Fitting a nanobody to a putative capsid protein from Xenorhabdus

A surface that mixes oily and charged side chains poses a chemical problem: a binder must cover the first without stranding the second away from water. The largely helical site on this putative major capsid protein from Xenorhabdus was such a surface, with leucine, isoleucine and methionine among basic and acidic residues. All structures and binding effects described here were computed, not measured.

Target sequence: MVLNSVLKKIAIPKNTMKKLLELRQQKATFTDQMRSLLTKAEDEKRSLNTDEAKQFDELRNQSDALNAEIARYEALSDEERNQAKNQPASKNLTAW

Starting nanobody: QVQLQESGGGLVQAGGSLRLSCVASGRAFSEYAMVWFRQAPGKERKFVAAIFDKYTEYAESVKGRFTISRDNAKNTVHLQMNSLKPEDTAVYYCHSRHVLTDSKYWGKGTQVTVSS

Predicted structure:
Amino acid sequence: MVLNSVLKKIAIPKNTMKKLLELRQQKATFTDQMRSLLTKAEDEKRSLNTDEAKQFDELRNQSDALNAEIARYEALSDEERNQAKNQPASKNLTAW
Amino acid sequence: QVQLQESGGGLVQAGGSLRLSCVASGRAFSEYAMVWFRQAPGKERKFVAAIFDKYTEYAESVKGRFTISRDNAKNTVHLQMNSLKPEDTAVYYCHSRHVLTDSKYWGKGTQVTVSS
Repeated sequence: MVLNSVLKKIAIPKNTMKKLLELRQQKATFTDQMRSLLTKAEDEKRSLNTDEAKQFDELRNQSDALNAEIARYEALSDEERNQAKNQPASKNLTAW
Repeated sequence: QVQLQESGGGLVQAGGSLRLSCVASGRAFSEYAMVWFRQAPGKERKFVAAIFDKYTEYAESVKGRFTISRDNAKNTVHLQMNSLKPEDTAVYYCHSRHVLTDSKYWGKGTQVTVSS
């Protein structure tokens, strides 16, 4: 198709990017839950109670575990894009 | 769904600059690749530039003169066009594409006219 032959394309490693977007969404959910605990206590003019503090710490641990995994997939995404720029027939890339 | 609205087109002399903007409605803007296309009278629509996350691509005819950028907080993509030439005259279209679902949307276009 003539239109496709003149288009520039972003090389997006689709499988890696899917996982990365899922991890980022999970992290945002944990961060929103942590913020909600603090906002509720702040609105009630108090500190977190014991149960809330435990919940916050668990959410923080889960969010921190995602940071390392997100960084790994970001690095993998960069590597796959660099390789794909030299192979225009890559099956892992999104066409425009 | 997603609606796209371009702005910033107009008439400019060769060598001049314009900055196009495209505002997208809808959720999850950061999951969309944003693309500029252009269409000159009597010609097919052609790729200009694209951006997703930190990745950009440009048509060879615009490299070094045009810069694509995005502001995910404002659901906006920009095209800074410098050193404009008469051959850049076209209707410029904003296009979005979800990188996982392949959902695609087009704006109505904004006219750019570069006089000699």

Numbering runs sequentially along each chain, not by an antibody scheme. The starting nanobody, which could not be placed reliably on the target, served as the first working design.

1. It was through K54H + L100R, in CDR2 and CDR3, that the binder was modified, and its predicted affinity fell. Neither parent nor variant had a dependable binding mode, so no contact could explain the decline. Both mutations were dropped.

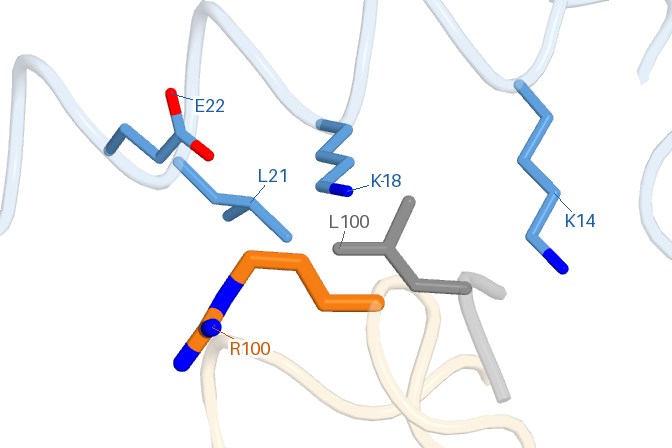
L100R near target K14, K18, L21 and E22, with the old side chain gray, the new one orange and target residues blue. Throughout, dashed lines are the polar contacts of just the one model drawn; the text counts only contacts that most of the models share.

2. K54R left the nanobody a much stronger binder in the model. A defined complex emerged, in which R54 formed a salt bridge with target D78 and lay against target E74, hydrogen bonding to its backbone. Arginine's broad guanidinium group can serve several partners at once, which probably outweighed the like charge of nearby target R24. This became the working design.

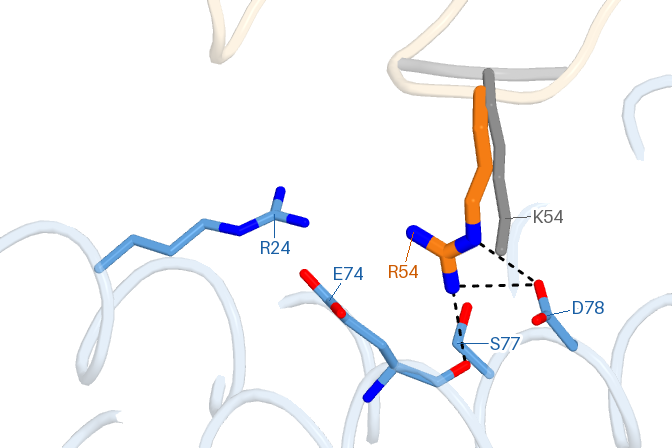
K54R with target R24, E74, S77 and D78.

3. The CDR3 substitutions R97M + V99L enhanced predicted affinity. R97 had touched target W96 and hydrogen bonded to the backbone of A95; M97 kept W96 and reached the nonpolar L3, V6 and L7. Residue 99 moved from target I12 to K14, M17 and K18 as the pose shifted. Better coverage of oily surface, including the lysines' hydrocarbon stems, was a plausible cause, though this variant could not divide the credit. Both mutations were carried forward.

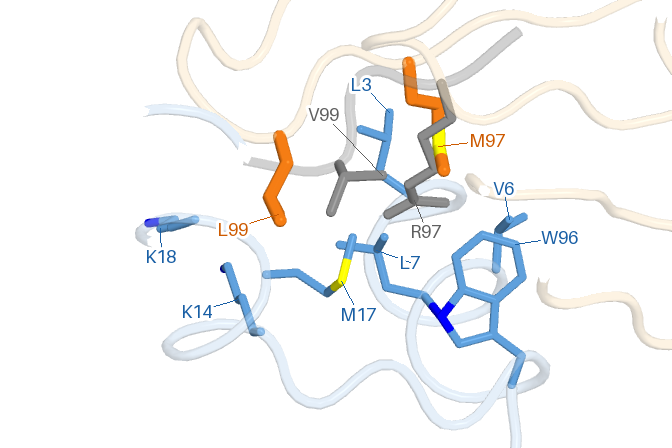
R97M and V99L with target L3, V6, L7, K14, M17, K18 and W96.

4. For I51R + T56E, both in CDR2, the net result was poorer predicted binding. Residue 51 had no persistent target contact in either form. The backbone of T56 had hydrogen bonded to target R81, whereas E56 only grazed that arginine and formed no salt bridge, despite its complementary charge. The pair was discarded.

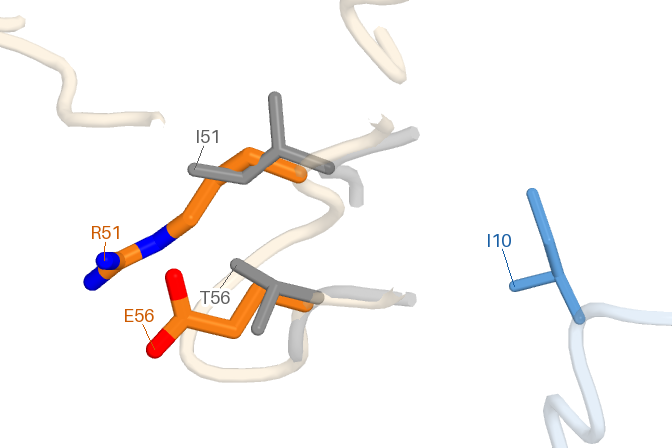
I51R and T56E with target I10.

5. With Y55A + K104S, in CDR2 and CDR3, computed affinity fell sharply. Y55 had rested against target I12, S77, D78 and R81, hydrogen bonding to S77 and D78. Alanine touched only I10 and R81, S104 gave up the lysine's contact with target L3, and the pose shifted. Removal of the well-connected ring was the likelier cause, and neither mutation was kept.

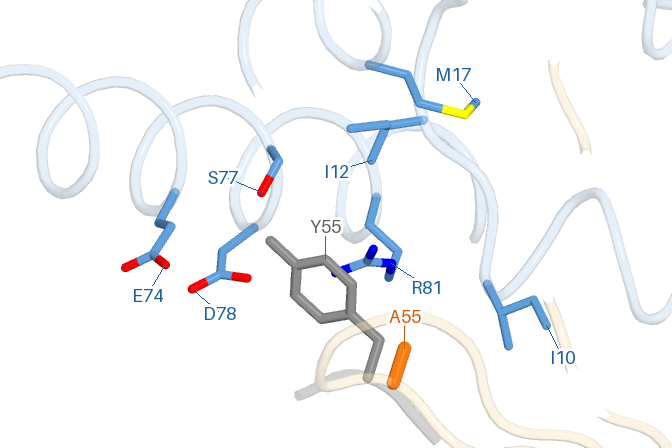
Y55A with target I10, I12, M17, S77, D78 and R81.

6. D53S, in CDR2, made the nanobody a far weaker binder by prediction. The aspartate had formed a salt bridge with target R24, and with serine the complex could no longer be placed reliably. Its negative charge may also have helped binder R54 tolerate the proximity of R24. D53 was retained.

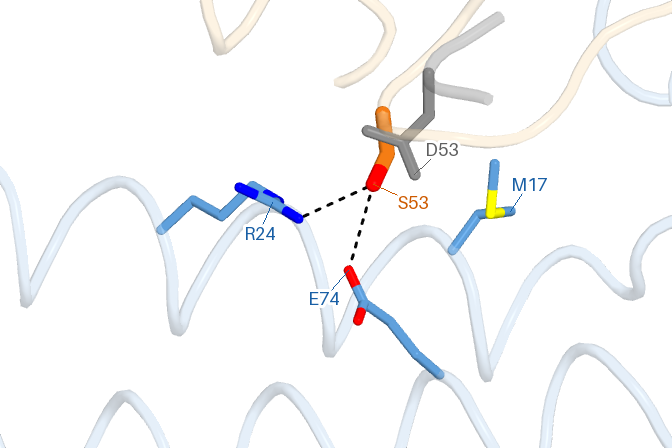
D53S with target M17, R24 and E74.

7. The L99R substitution greatly reduced predicted affinity. Leucine had lain among target K14, M17 and K18, whereas the arginine variant had no well-defined binding mode. A lysine's stem can accommodate a nonpolar neighbor, but its charged tip would be expected to repel arginine. The mutation was rejected.

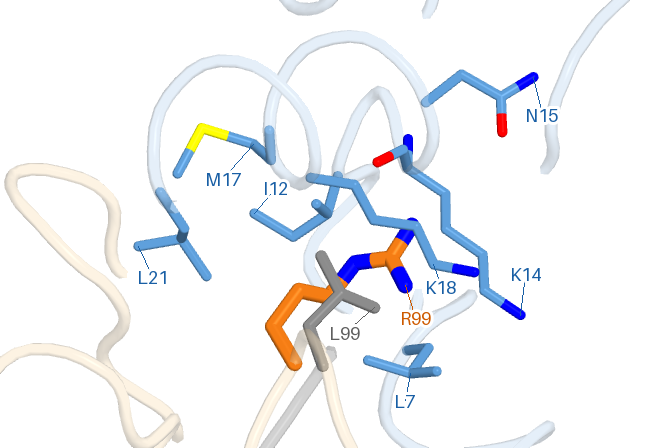
L99R, laid onto the earlier design's pose, with target I12, K14, M17, K18 and L21.

8. L99I came out with poorer modelled binding. Close contact with target K14, M17 and K18 gave way to a light brush against K14 and L21, and binder L100 lost target E22. Because isoleucine is an isomer of leucine that branches nearer the backbone, shape appeared to matter as well as hydrophobicity. Leucine stayed.

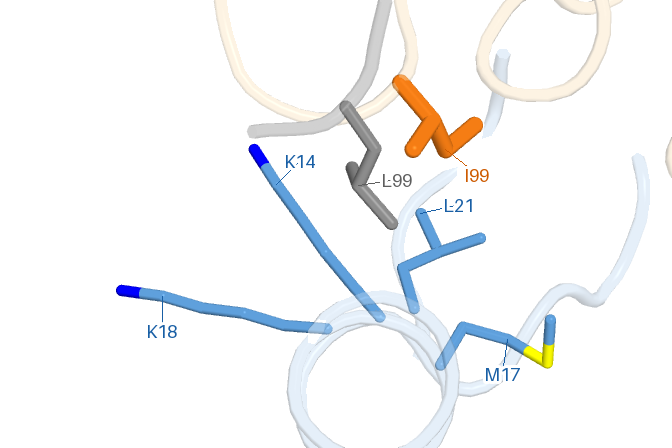
L99I with target K14, M17, K18 and L21.

9. When CDR2 received D53E + Y55F, predicted affinity dropped steeply. E53 preserved the salt bridge with target R24 and touched M17. F55 still lay against target I12, S77 and R81 but lost the hydrogen bonds to S77 and D78, and binder E57 lost its salt bridge with target K85. Either the longer acid or the missing hydroxyl could have disturbed the loop. The variant was set aside.

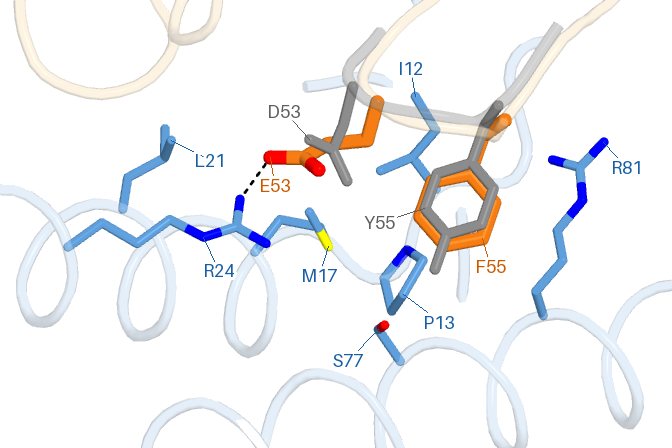
D53E and Y55F with target I12, M17, R24, S77 and R81.

10. I51N + T56E left the nanobody about as good a binder in the model. N51 had no lasting target contact, and E56 preserved the backbone hydrogen bond to target R81. Comparison with variant 4 pointed to arginine at 51 as the liability there, perhaps through an indirect effect on the loop. The working design was unchanged.

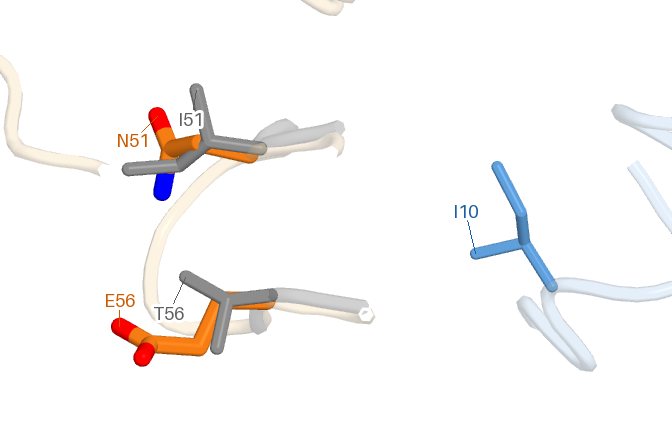
I51N and T56E with target I10.

11. The A33G + Y55F substitutions, in CDR1 and CDR2, were roughly neutral for predicted affinity. Glycine lost only a faint contact with target W96. F55 again gave up the tyrosine's hydrogen bonds, but it covered target I12, P13, M17, S77 and R81, while binder R54 gained a hydrogen bond to S77. The hydroxyl thus seemed dispensable here, casting suspicion on D53E in variant 9. Neither mutation was adopted.

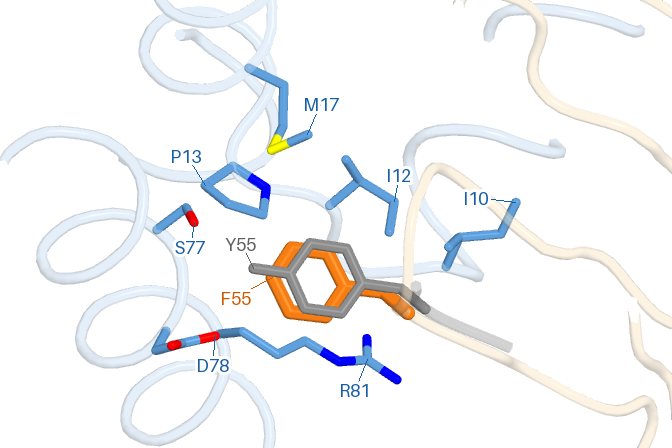
Y55F with target I12, P13, M17, S77, D78 and R81.

12. The balance for T56Y + K104S was improved predicted binding. Y56 kept the backbone hydrogen bond to target R81, and S104 lost contact with target L3. Elsewhere, binder F52 gained target L7, M97 exchanged L7 for V2, and L99 gained L21, while F37 lost V6. The mutated residues' own contacts did not explain the gain, which may have come from this resettling. The pair entered the working design, and its success further implicated Y55A in variant 5.

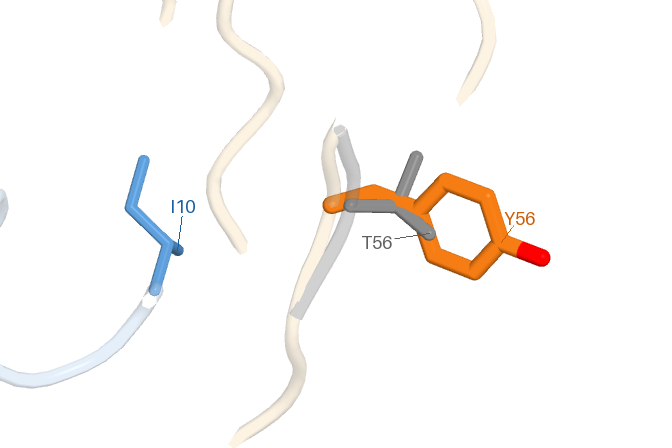
T56Y with target I10.

13. After Y55H + E57F in CDR2, computed affinity fell a long way. Histidine kept a hydrogen bond to target S77 but lost those to D78, along with the I12 contact. F57 touched target I10, I12 and R81 but could not reproduce the glutamate's salt bridges with R81 and K85. The added nonpolar contact apparently failed to repay these combined losses, and both mutations were dropped.

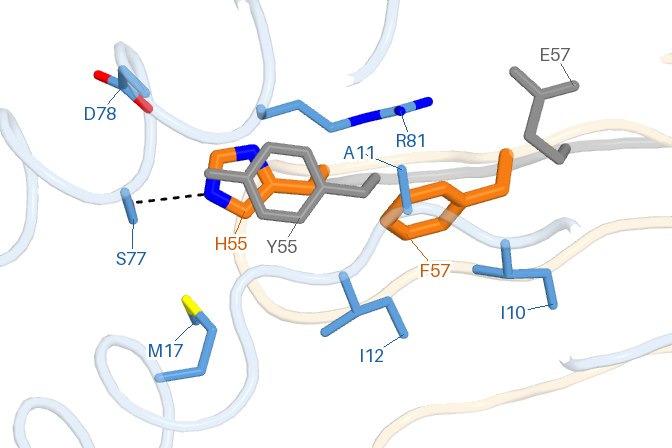
Y55H and E57F with target I10, I12, M17, S77, D78 and R81.

14. R54K + L99F yielded a far weaker predicted binder. Lysine kept the salt bridge with target D78 but lost the hydrogen bond to the E74 backbone. F99 added target L7 and I12 to leucine's contacts, while binder F52 lost L7 and L100 lost E22. The ring may have crowded its neighbors, although variant 2 suggested that lysine alone could account for the decline. Neither was kept.

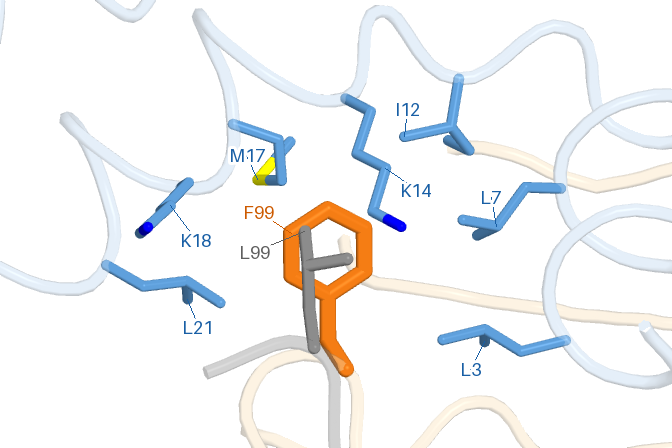
L99F with target L3, L7, I12, K14, M17, K18 and L21.

15. The L99V reversion greatly reduced modelled affinity. Valine touched only target I12, abandoning K14, M17, K18 and L21, and binder E31 lost its hydrogen bond to target Q25. A new salt bridge between binder D102 and target K14 did not compensate. Valine seemed too short to reach along this helix, supporting a role for leucine in the gain of variant 3. L99 remained.

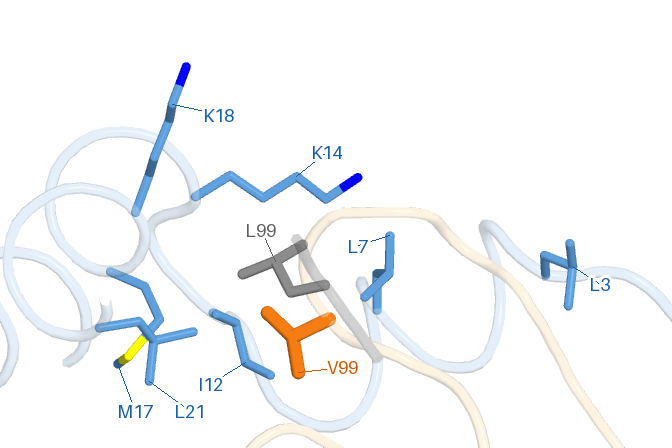
L99V with target I12, K14, M17, K18 and L21.

16. Taken together, R54K + M97R gave much poorer predicted binding. K54 again held target D78 without the hydrogen bond to E74. R97 touched target L7 in place of methionine's V2, L3 and V6, and binder E57 lost its salt bridge with target K85. A charge probably suited the oily patch poorly, but its cost could not be separated from that of K54. Both reversions were rejected.

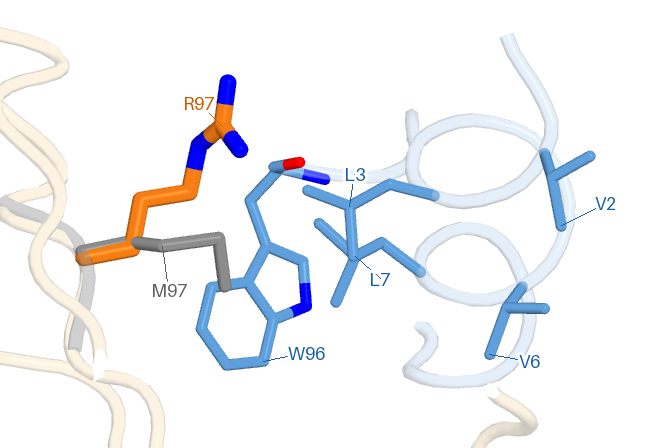
M97R with target V2, L3, V6, L7 and W96.

17. With A50K in CDR2, predicted affinity fell heavily. Alanine's methyl group had sat against target I10, and with lysine no reliable complex was obtained. A long, charged side chain probably found neither room nor a partner there. A50 was retained.

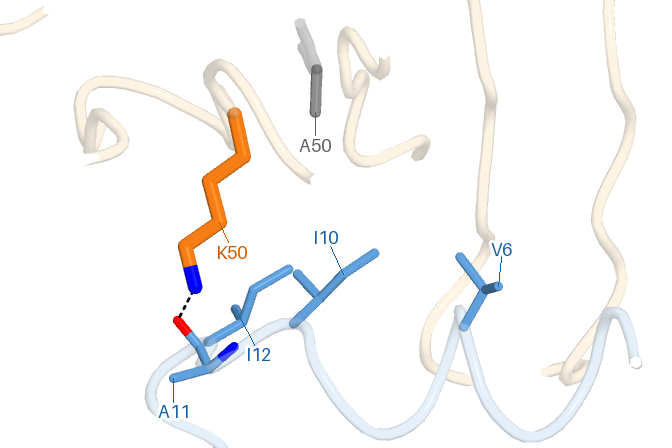
A50K with target V6, I10, A11 and I12.

18. Y56I + L100F left the nanobody a weaker binder in the model. I56 only skimmed target R81, losing the backbone hydrogen bond. In CDR3, F100 kept target K18 and L21 but lost E22, and binder E31 parted from target Q25. Either mutation might have displaced the loops, and new contacts from L99 to target I12 and the pair's other rearrangements did not make up the difference. The variant was discarded.

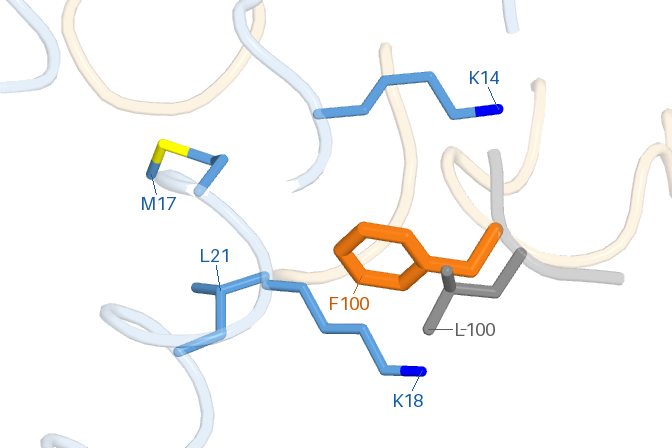
L100F, with the old binder laid onto the new pose, beside target K14, M17, K18 and L21.

The best design overall was variant 12, carrying K54R + T56Y + R97M + V99L + K104S. It was predicted to bind far better than the starting nanobody, with a confidently modelled interface.

Final sequence: QVQLQESGGGLVQAGGSLRLSCVASGRAFSEYAMVWFRQAPGKERKFVAAIFDRYYEYAESVKGRFTISRDNAKNTVHLQMNSLKPEDTAVYYCHSMHLLTDSSYWGKGTQVTVSS

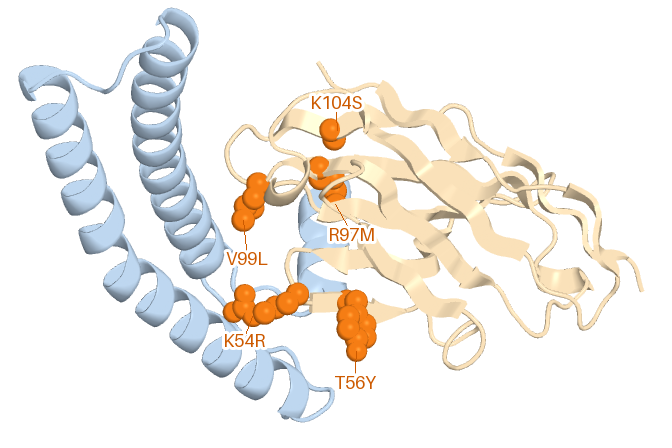
The final complex, with the target pale blue, the binder pale orange and side chains that differ from the start as orange spheres.

The predictions favored a binder that gave the target's charged and oily surfaces different partners. CDR2 supplied the charges: aspartate at 53 for target R24, arginine at 54 for D78 and the E74 backbone, and glutamate at 57 for R81 and K85. Position 55 appeared to need a large aromatic ring, tyrosine or phenylalanine, against target I12, M17 and R81. Position 56 bound through its backbone and accepted several side chains.

On the oily surface, the models favored a small residue at binder position 50 against target I10, with F52 alongside, and leucine at 99 against K14, M17, K18 and L21. Methionine at 97 covered target V2, L3 and V6, and leucine at 100 covered K18, L21 and E22, although neither was tested alone. The clearest things to avoid, by prediction, were a positive charge at 50 or 99, a beta-branched side chain at 99, lysine in place of R54, and loss of the acid at 53.